The target was a bacterial phosphatase of the HAD family, or possibly one domain of it.

Target sequence: MPVPAPRKPAQGSHPGRRAHEGIRKELIRAVVFDFDGVIANSEPLHFRGFRDILSELGLTLTEAEYYAAYLGYDDAGAFEAMLTDRGREVSADTIGELVQRKATRLSSIRPDDDLLFPGARAAIERLGAVYPLAIASGALRAEILGVLATEGLSSHFAAIVAAEDVATGKPAPDPYLRAVERLSLATGSSLPTFACVAVEDSRWGLQSARTAGLRTVGVTHTYGPESLTDADAVIVHLDLLTPDLLSSL

The starting design was a helical minibinder of 67 residues: MTKEEMILKAMEELKKYIELSPEEEREFEKNLRLIYKLSEGEEEEFQKLLKIAKKRFIERIKKKRKQ

Computed backbone of the complex, before any changes:
Amino acid sequence: MPVPAPRKPAQGSHPGRRAHEGIRKELIRAVVFDFDGVIANSEPLHFRGFRDILSELGLTLTEAEYYAAYLGYDDAGAFEAMLTDRGREVSADTIGELVQRKATRLSSIRPDDDLLFPGARAAIERLGAVYPLAIASGALRAEILGVLATEGLSSHFAAIVAAEDVATGKPAPDPYLRAVERLSLATGSSLPTFACVAVEDSRWGLQSARTAGLRTVGVTHTYGPESLTDADAVIVHLDLLTPDLLSSL
Amino acid sequence: MTKEEMILKAMEELKKYIELSPEEEREFEKNLRLIYKLSEGEEEEFQKLLKIAKKRFIERIKKKRKQ
Repeated sequence: MPVPAPRKPAQGSHPGRRAHEGIRKELIRAVVFDFDGVIANSEPLHFRGFRDILSELGLTLTEAEYYAAYLGYDDAGAFEAMLTDRGREVSADTIGELVQRKATRLSSIRPDDDLLFPGARAAIERLGAVYPLAIASGALRAEILGVLATEGLSSHFAAIVAAEDVATGKPAPDPYLRAVERLSLATGSSLPTFACVAVEDSRWGLQSARTAGLRTVGVTHTYGPESLTDADAVIVHLDLLTPDLLSSL
Repeated sequence: MTKEEMILKAMEELKKYIELSPEEEREFEKNLRLIYKLSEGEEEEFQKLLKIAKKRFIERIKKKRKQ
């Protein structure tokens, strides 16, 4: 009677740099991007909106003035502060009308490279050629889709998780768990969370991804490396976000 | 001074005047990094913008806390 041939073992992943106590690390199989602070560079867009509206009122706003004096407000608060500084009327009706006018103008702003962080387009195109991509964001769906459409990047993402898609946002794990779920459906493959990598700019975002079980890359767009020490890797520019980097996680 | 040293020093100087929540610290650090980028690494320009940013940040926080 012939003896059955030994079963070939399944092709396993090579132990990674972070193998602890003999635990085997799976290769990265998908990438989940944060949106604001990673892909989208929203402050220049808001500055242009405020500048243009103030210009319609015969008022000047410089970039230095905007970043030094008017960050950290919502739109209404920013207009109130800007008009107060210029000795102008700050009634609730005036502020509300200016907020609405800015929102309308921003919906028609033409695309340029200032909407994206440097290297974001190249990173999305480079990684999208190798991995399924998703977004996990606290931003509204319409805002995410608007920027992606304007920049011609919509087709690169298999899944988008926006503020509306979860009951609890970052630092809760929910956005990243939902993104992995949607990536699994889109690819027809069950993705374990640690086969996915999150790209984040903030401690709260890193905490969200880590709690969900993803590996993490921090990018120093918003905060310094001291705020990103929980990431599995920290990079200073998205040009460094490569398949080779992801292989080393 | 390096970028990170300038930002850390500015944060520590603000914290001498006002107690900040962790979220308020992160908000101000974000502001510092934006004005550092605008200053193109020039310390004198950064300090000019920092003086404005500290004043406005303190005013905003105090207004918020009175609501």

The site on the target took in E43, a helix and loop running from E63 to Y73, and a helix bearing D85. It extended to S202, R203 and W204, and to the stretch from T222 to S227. All structures and outcomes below were computed, not measured in an assay.

Each mutant was compared with the parent sequence, the best design up to that point. The first parent was the starting design, which could not be placed on the target with confidence.

## Mutant 1: E27→F and K30→I

Together, E27→F and K30→I in binder helix 2 were predicted to weaken binding. Trading these charged side chains for hydrophobic ones left the binder without a reliable pose, so contacts could not explain the loss.

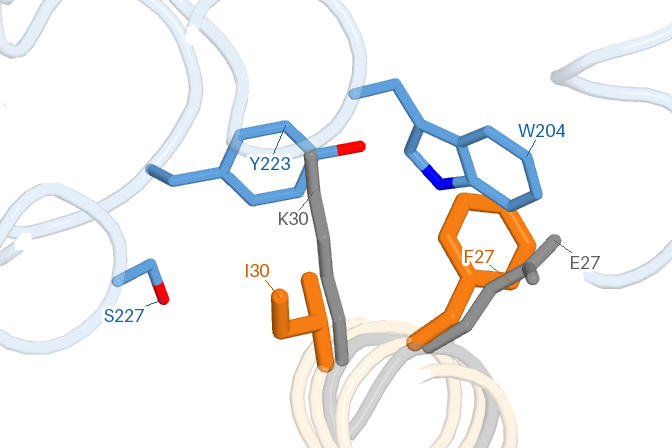
E27→F and K30→I near target W204, Y223 and S227, with the old binder laid onto the new pose, old side chains in gray, new ones in orange and target residues in blue. Dashes in these pictures mark polar contacts in a single prediction; only those that persist from model to model count as bonds in the text.

## Mutant 2: E29→S

E29→S, also in helix 2, weakened predicted binding. The edit shortened the side chain and removed its charge, but neither version was placed well enough to show why that mattered.

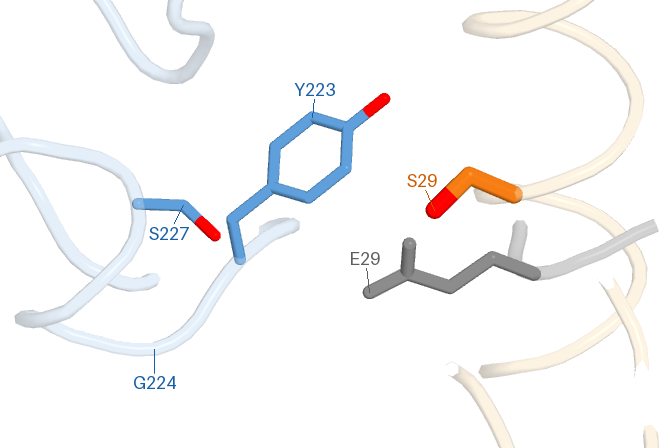
E29→S with target Y223, G224 and S227.

## Mutant 3: K30→L

K30→L was predicted to weaken binding. As in mutant 1, a hydrophobic residue replaced this helix 2 lysine, now as the sole edit. The charge may have been useful, although the pose remained uncertain.

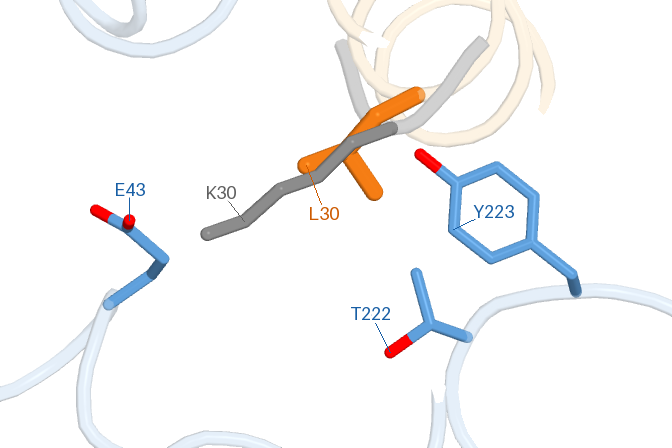
K30→L with target E43, T222 and Y223.

## Mutant 4: R60→Y

In helix 3, R60→Y weakened modelled binding. An aromatic ring in place of the long, positive side chain did not settle the binder on the target, and the cause was unclear.

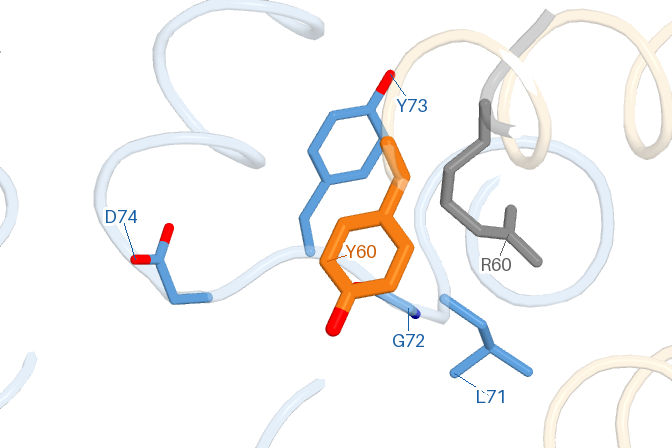
R60→Y with target L71, G72, Y73 and D74.

## Mutant 5: R26→T

R26→T was predicted to weaken binding. Threonine branches close to the backbone and may have suited helix 2 poorly, but there were no dependable contacts to examine. The starting design remained the parent sequence.

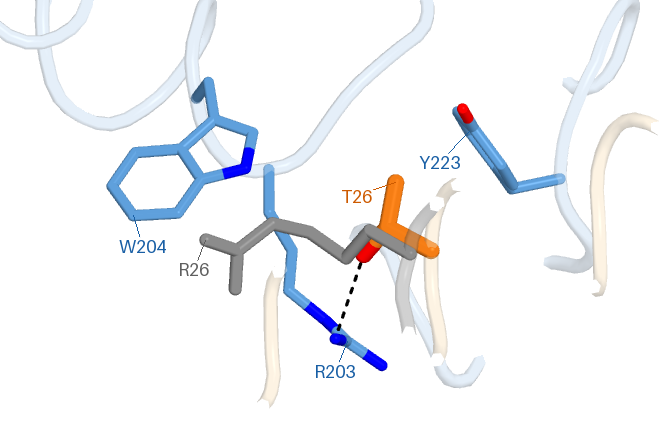
R26→T with target R203, W204 and Y223.

## Mutant 6: N31→Q and L34→Y

The pair N31→Q and L34→Y was predicted to strengthen binding greatly, and the binder now took a well-defined pose. From helix 2, Q31 hydrogen-bonded to the backbone of target Y67 and A68 and rested against target L71. Binder Y34 lay against target E43, Y67 and L71.

Glutamine reaches one methylene farther than asparagine, which plausibly brought its amide to the target backbone, while tyrosine offered a broad ring with a polar tip. Neither edit was tested alone, so the gain belonged to the pair. Both entered the parent sequence.

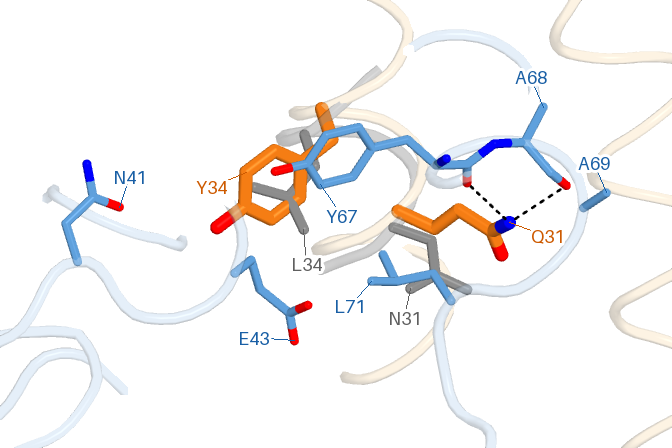
N31→Q and L34→Y with target E43, Y67, A68 and L71.

## Mutant 7: Q31→F and L38→H

Combining Q31→F with L38→H sharply weakened predicted binding, and the pose became uncertain again. Phenylalanine could not supply the hydrogen bonds that binder Q31 had made to the target backbone. Farther along helix 2, a more polar histidine replaced the leucine that had leaned on target E63 and Y67. Either change could have been responsible.

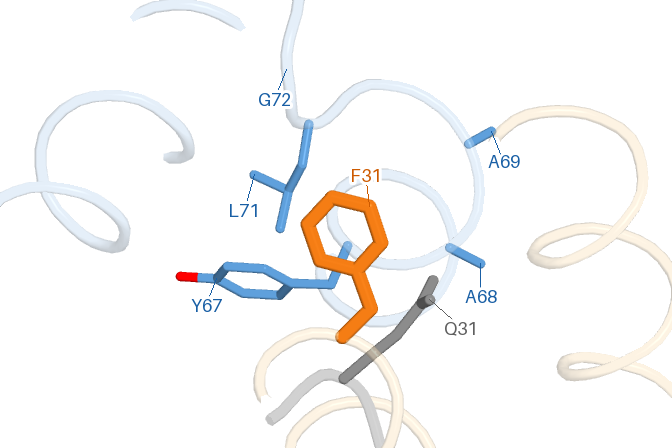
Q31→F with target Y67, A68 and L71.

## Mutant 8: E4→R and R56→F

E4→R with R56→F was predicted to weaken binding greatly, leaving no reliable pose. Binder E4, in helix 1, had sat near the like charge of target E226. Binder R56, in helix 3, had touched target A69, hydrogen-bonded to target Y73 and formed a salt bridge with target D85. Losing those polar contacts may have outweighed any relief of repulsion, though the edits were not separated.

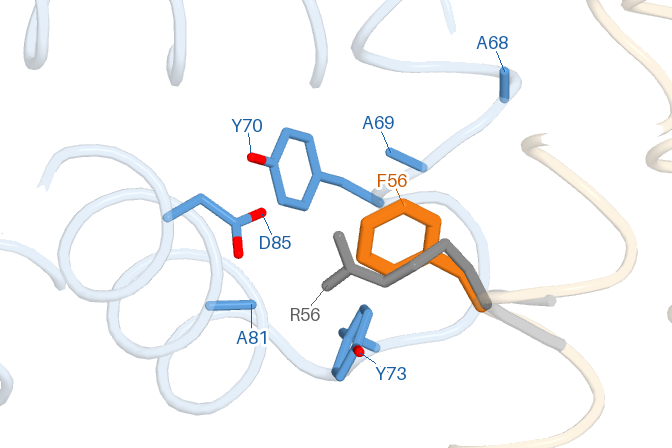
R56→F with target A69, Y73 and D85, the mutant laid onto the earlier design's pose.

## Mutant 9: K64→L

K64→L left predicted binding essentially unchanged and was not kept. Neither side chain, near the end of helix 3, made lasting contact with the target. Elsewhere, a backbone hydrogen bond between binder R26 and target Y223 disappeared at no evident cost.

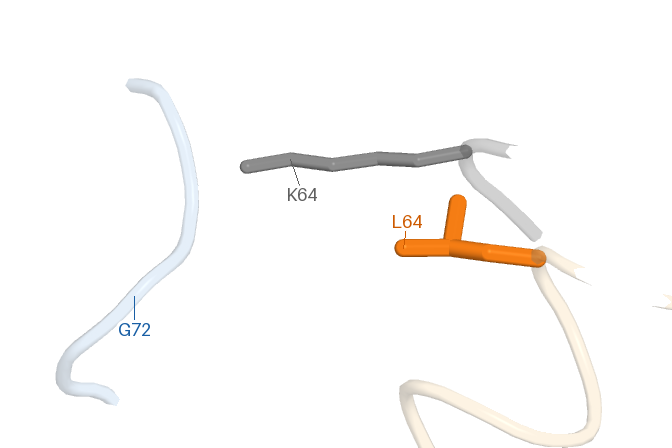
K64→L with target G72.

## Mutant 10: R26→M

R26→M was predicted to strengthen binding and joined the parent sequence. Like the arginine, this helix 2 methionine lay against target W204 and Y223, with a backbone hydrogen bond to the latter. Binder R56 meanwhile lost its hydrogen bond to target Y73, so the contacts alone did not explain the gain. A flexible, uncharged chain may simply have fitted the aromatic surface better.

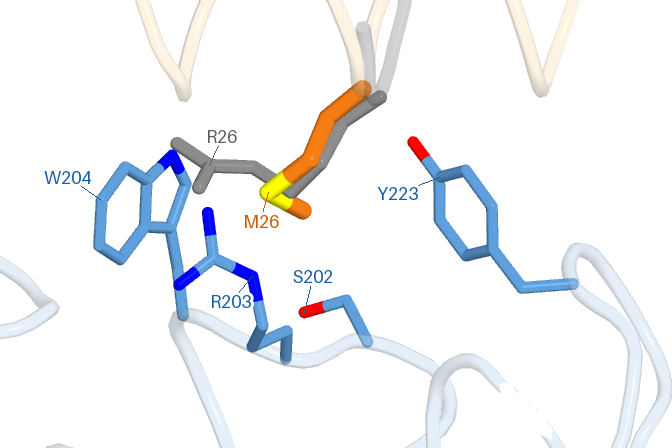
R26→M with target R203, W204 and Y223.

## Mutant 11: E29→S

In the new parent sequence, E29→S again weakened predicted binding. Serine still touched target Y223 but lacked the glutamate's hydrogen bond to target S227, probably because it was too short to reach.

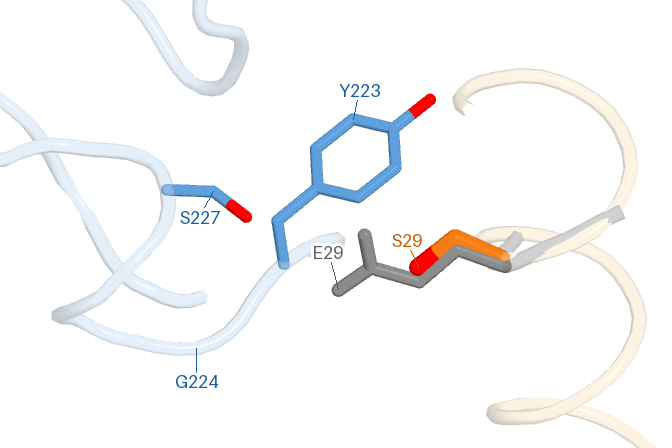
E29→S beside target Y223, G224 and S227.

## Mutant 12: E29→D and L38→P

Made together, E29→D and L38→P were predicted to weaken binding. Aspartate contacted target W204 and Y223 and hydrogen-bonded to Y223 instead of S227. Proline touched target A64 and Y67 instead of E63 and Y67, and may have distorted helix 2.

Contacts shifted along that helix. Binder E25 gained a salt bridge with target R203, whereas binder M26 lost its hold on target Y223 and binder K30 left target T222. The loss could not be assigned to either edit.

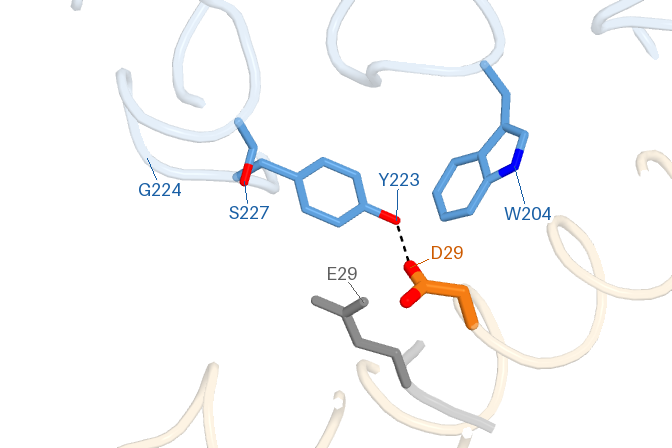
E29→D with target W204, Y223 and S227.

## Mutant 13: E4→D and E29→S

E4→D with E29→S weakened modelled binding. Binder D4 formed a salt bridge with target R203 and touched target S227, but binder S29 only grazed target W204 and Y223, and binder M26 no longer packed against that tyrosine. Since E29→S was unfavorable alone, the new salt bridge apparently failed to compensate.

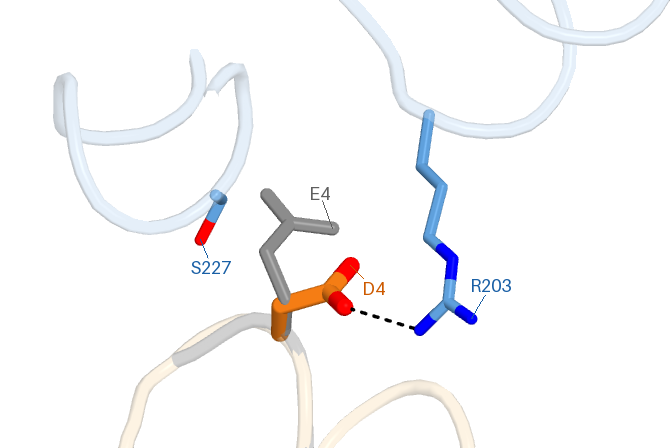
E4→D with target R203 and S227, the old binder laid onto the new pose.

## Mutant 14: L50→F

L50→F made no appreciable difference to predicted binding and was not carried forward. Neither residue at this helix 3 position engaged the target consistently, which probably explained the tolerance.

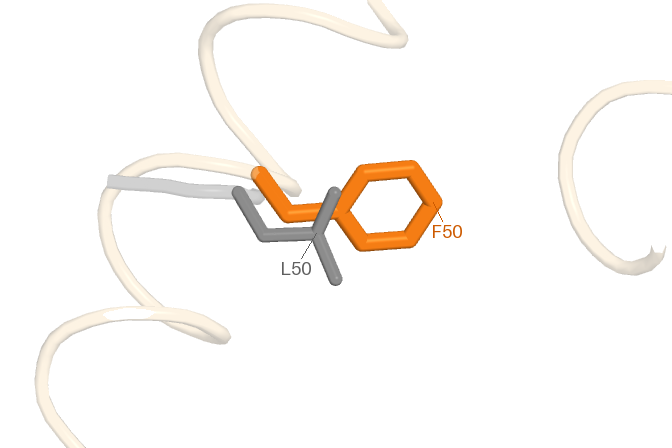
L50→F, with no target residue close enough to be drawn.

## Mutant 15: E29→V

E29→V was predicted to weaken binding. Valine stayed against target Y223 but could not hydrogen-bond to target S227, and binder K30 lost contact with target Y223. As with serine, packing alone appeared insufficient here.

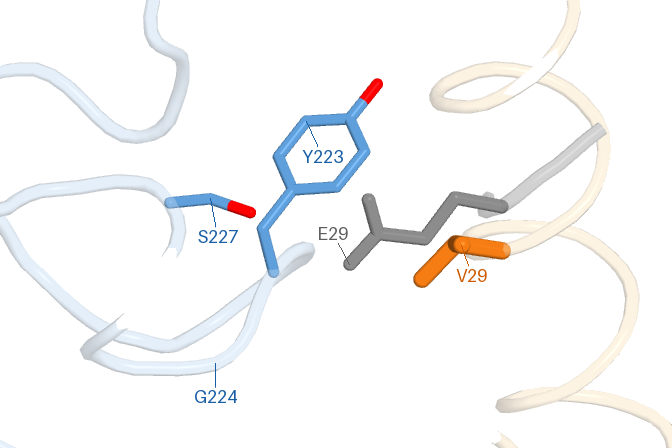
E29→V with target Y223, G224 and S227.

## Mutant 16: A53→G

A53→G in helix 3 weakened predicted binding severely. Both residues merely brushed target A68, so direct contact explained little. Elsewhere, binder Q31 lost its hydrogen bond to the backbone of target Y67 and binder I35 parted from that residue, although binder Y34 gained contact with target L71. Glycine may have loosened helix 3 and its support of helix 2.

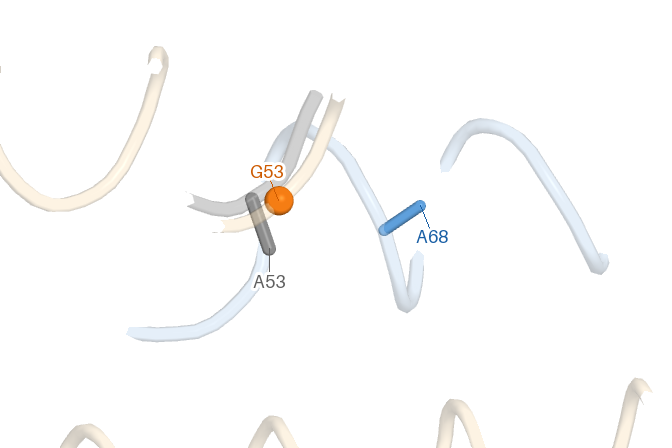
A53→G with target A68.

## Mutant 17: M26→L and E29→Q

M26→L with E29→Q was predicted to weaken binding greatly. Leucine still met target W204 and Y223, but the backbone hydrogen bond to Y223 was gone. Glutamine touched target Y223 without bonding to target S227, suggesting that glutamate's charge mattered as well as its length. Each edit's share of the loss remained unknown.

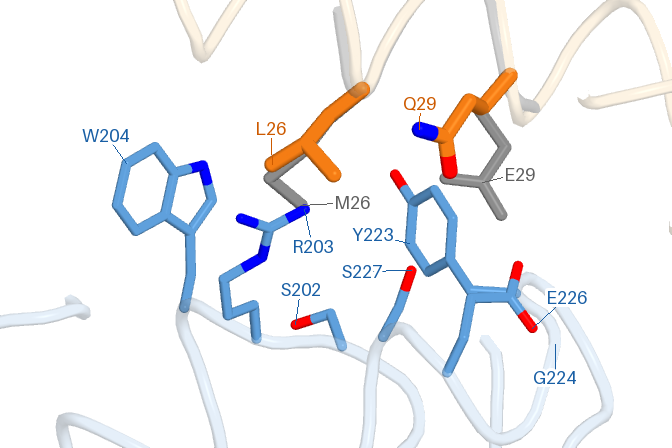
M26→L and E29→Q with target W204, Y223 and S227.

## Mutant 18: M26→F

M26→F weakened predicted binding. Phenylalanine preserved methionine's contacts, while binder Y34 gained contact with target L71 and binder R56 regained its hydrogen bond to target Y73. However, binder E29 lost its bond to target S227, perhaps because the rigid ring displaced the neighboring helical turn.

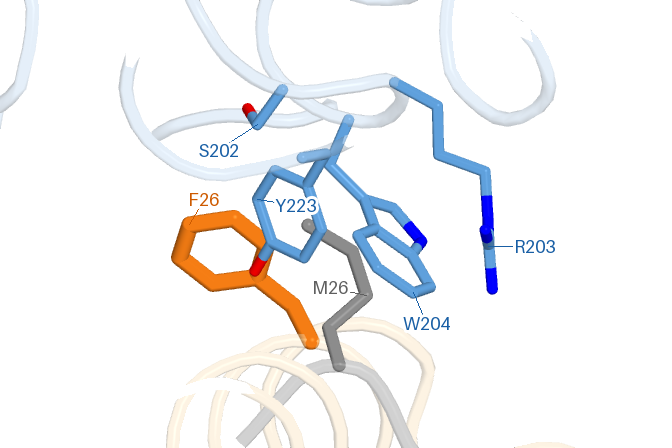
M26→F with target R203, W204 and Y223.

## The final design and what the predictions favored

The best design overall was mutant 10, which carried R26→M, N31→Q and L34→Y. It had a confidently modelled interface and was predicted to bind far more strongly than the starting design.

Final sequence: MTKEEMILKAMEELKKYIELSPEEEMEFEKQLRYIYKLSEGEEEEFQKLLKIAKKRFIERIKKKRKQ

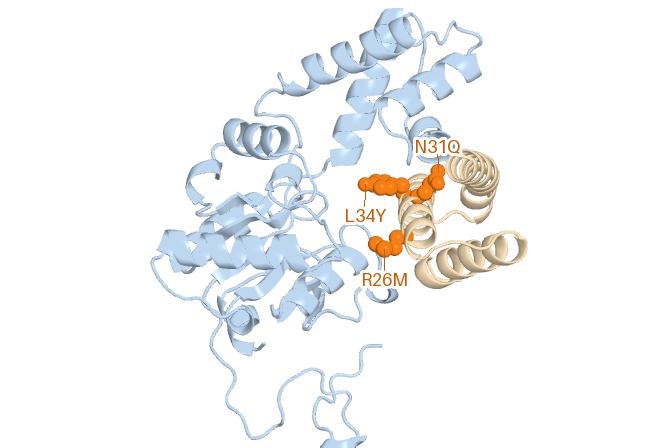
The final complex, with the target in pale blue, the binder in pale orange and side chains that differ from the start as orange spheres.

The predictions favored a binder whose helix 2 spanned the target's aromatic patches. Around target Y67, they favored the combination of an amide at binder position 31, long enough to reach the target backbone, and a tyrosine at 34, with hydrophobic I35 and L38 alongside. At target W204 and Y223, they preferred flexible methionine at binder position 26 over arginine or phenylalanine. Position 29 called for glutamate, the only residue tried there that hydrogen-bonded to target S227. Positive side chains at binder positions 30 and 56 paired with target E43 and D85, respectively, and binder I52 and R60 added packing from helix 3.

The predictions argued against replacing binder E29 or putting glycine at position 53. Less certainly, because these edits came in pairs, they disfavored leucine at 26, phenylalanine at 31 or 56, and histidine or proline at 38. Hydrophobic edits at binder positions 50 and 64, which lacked stable target contacts, brought no predicted gain.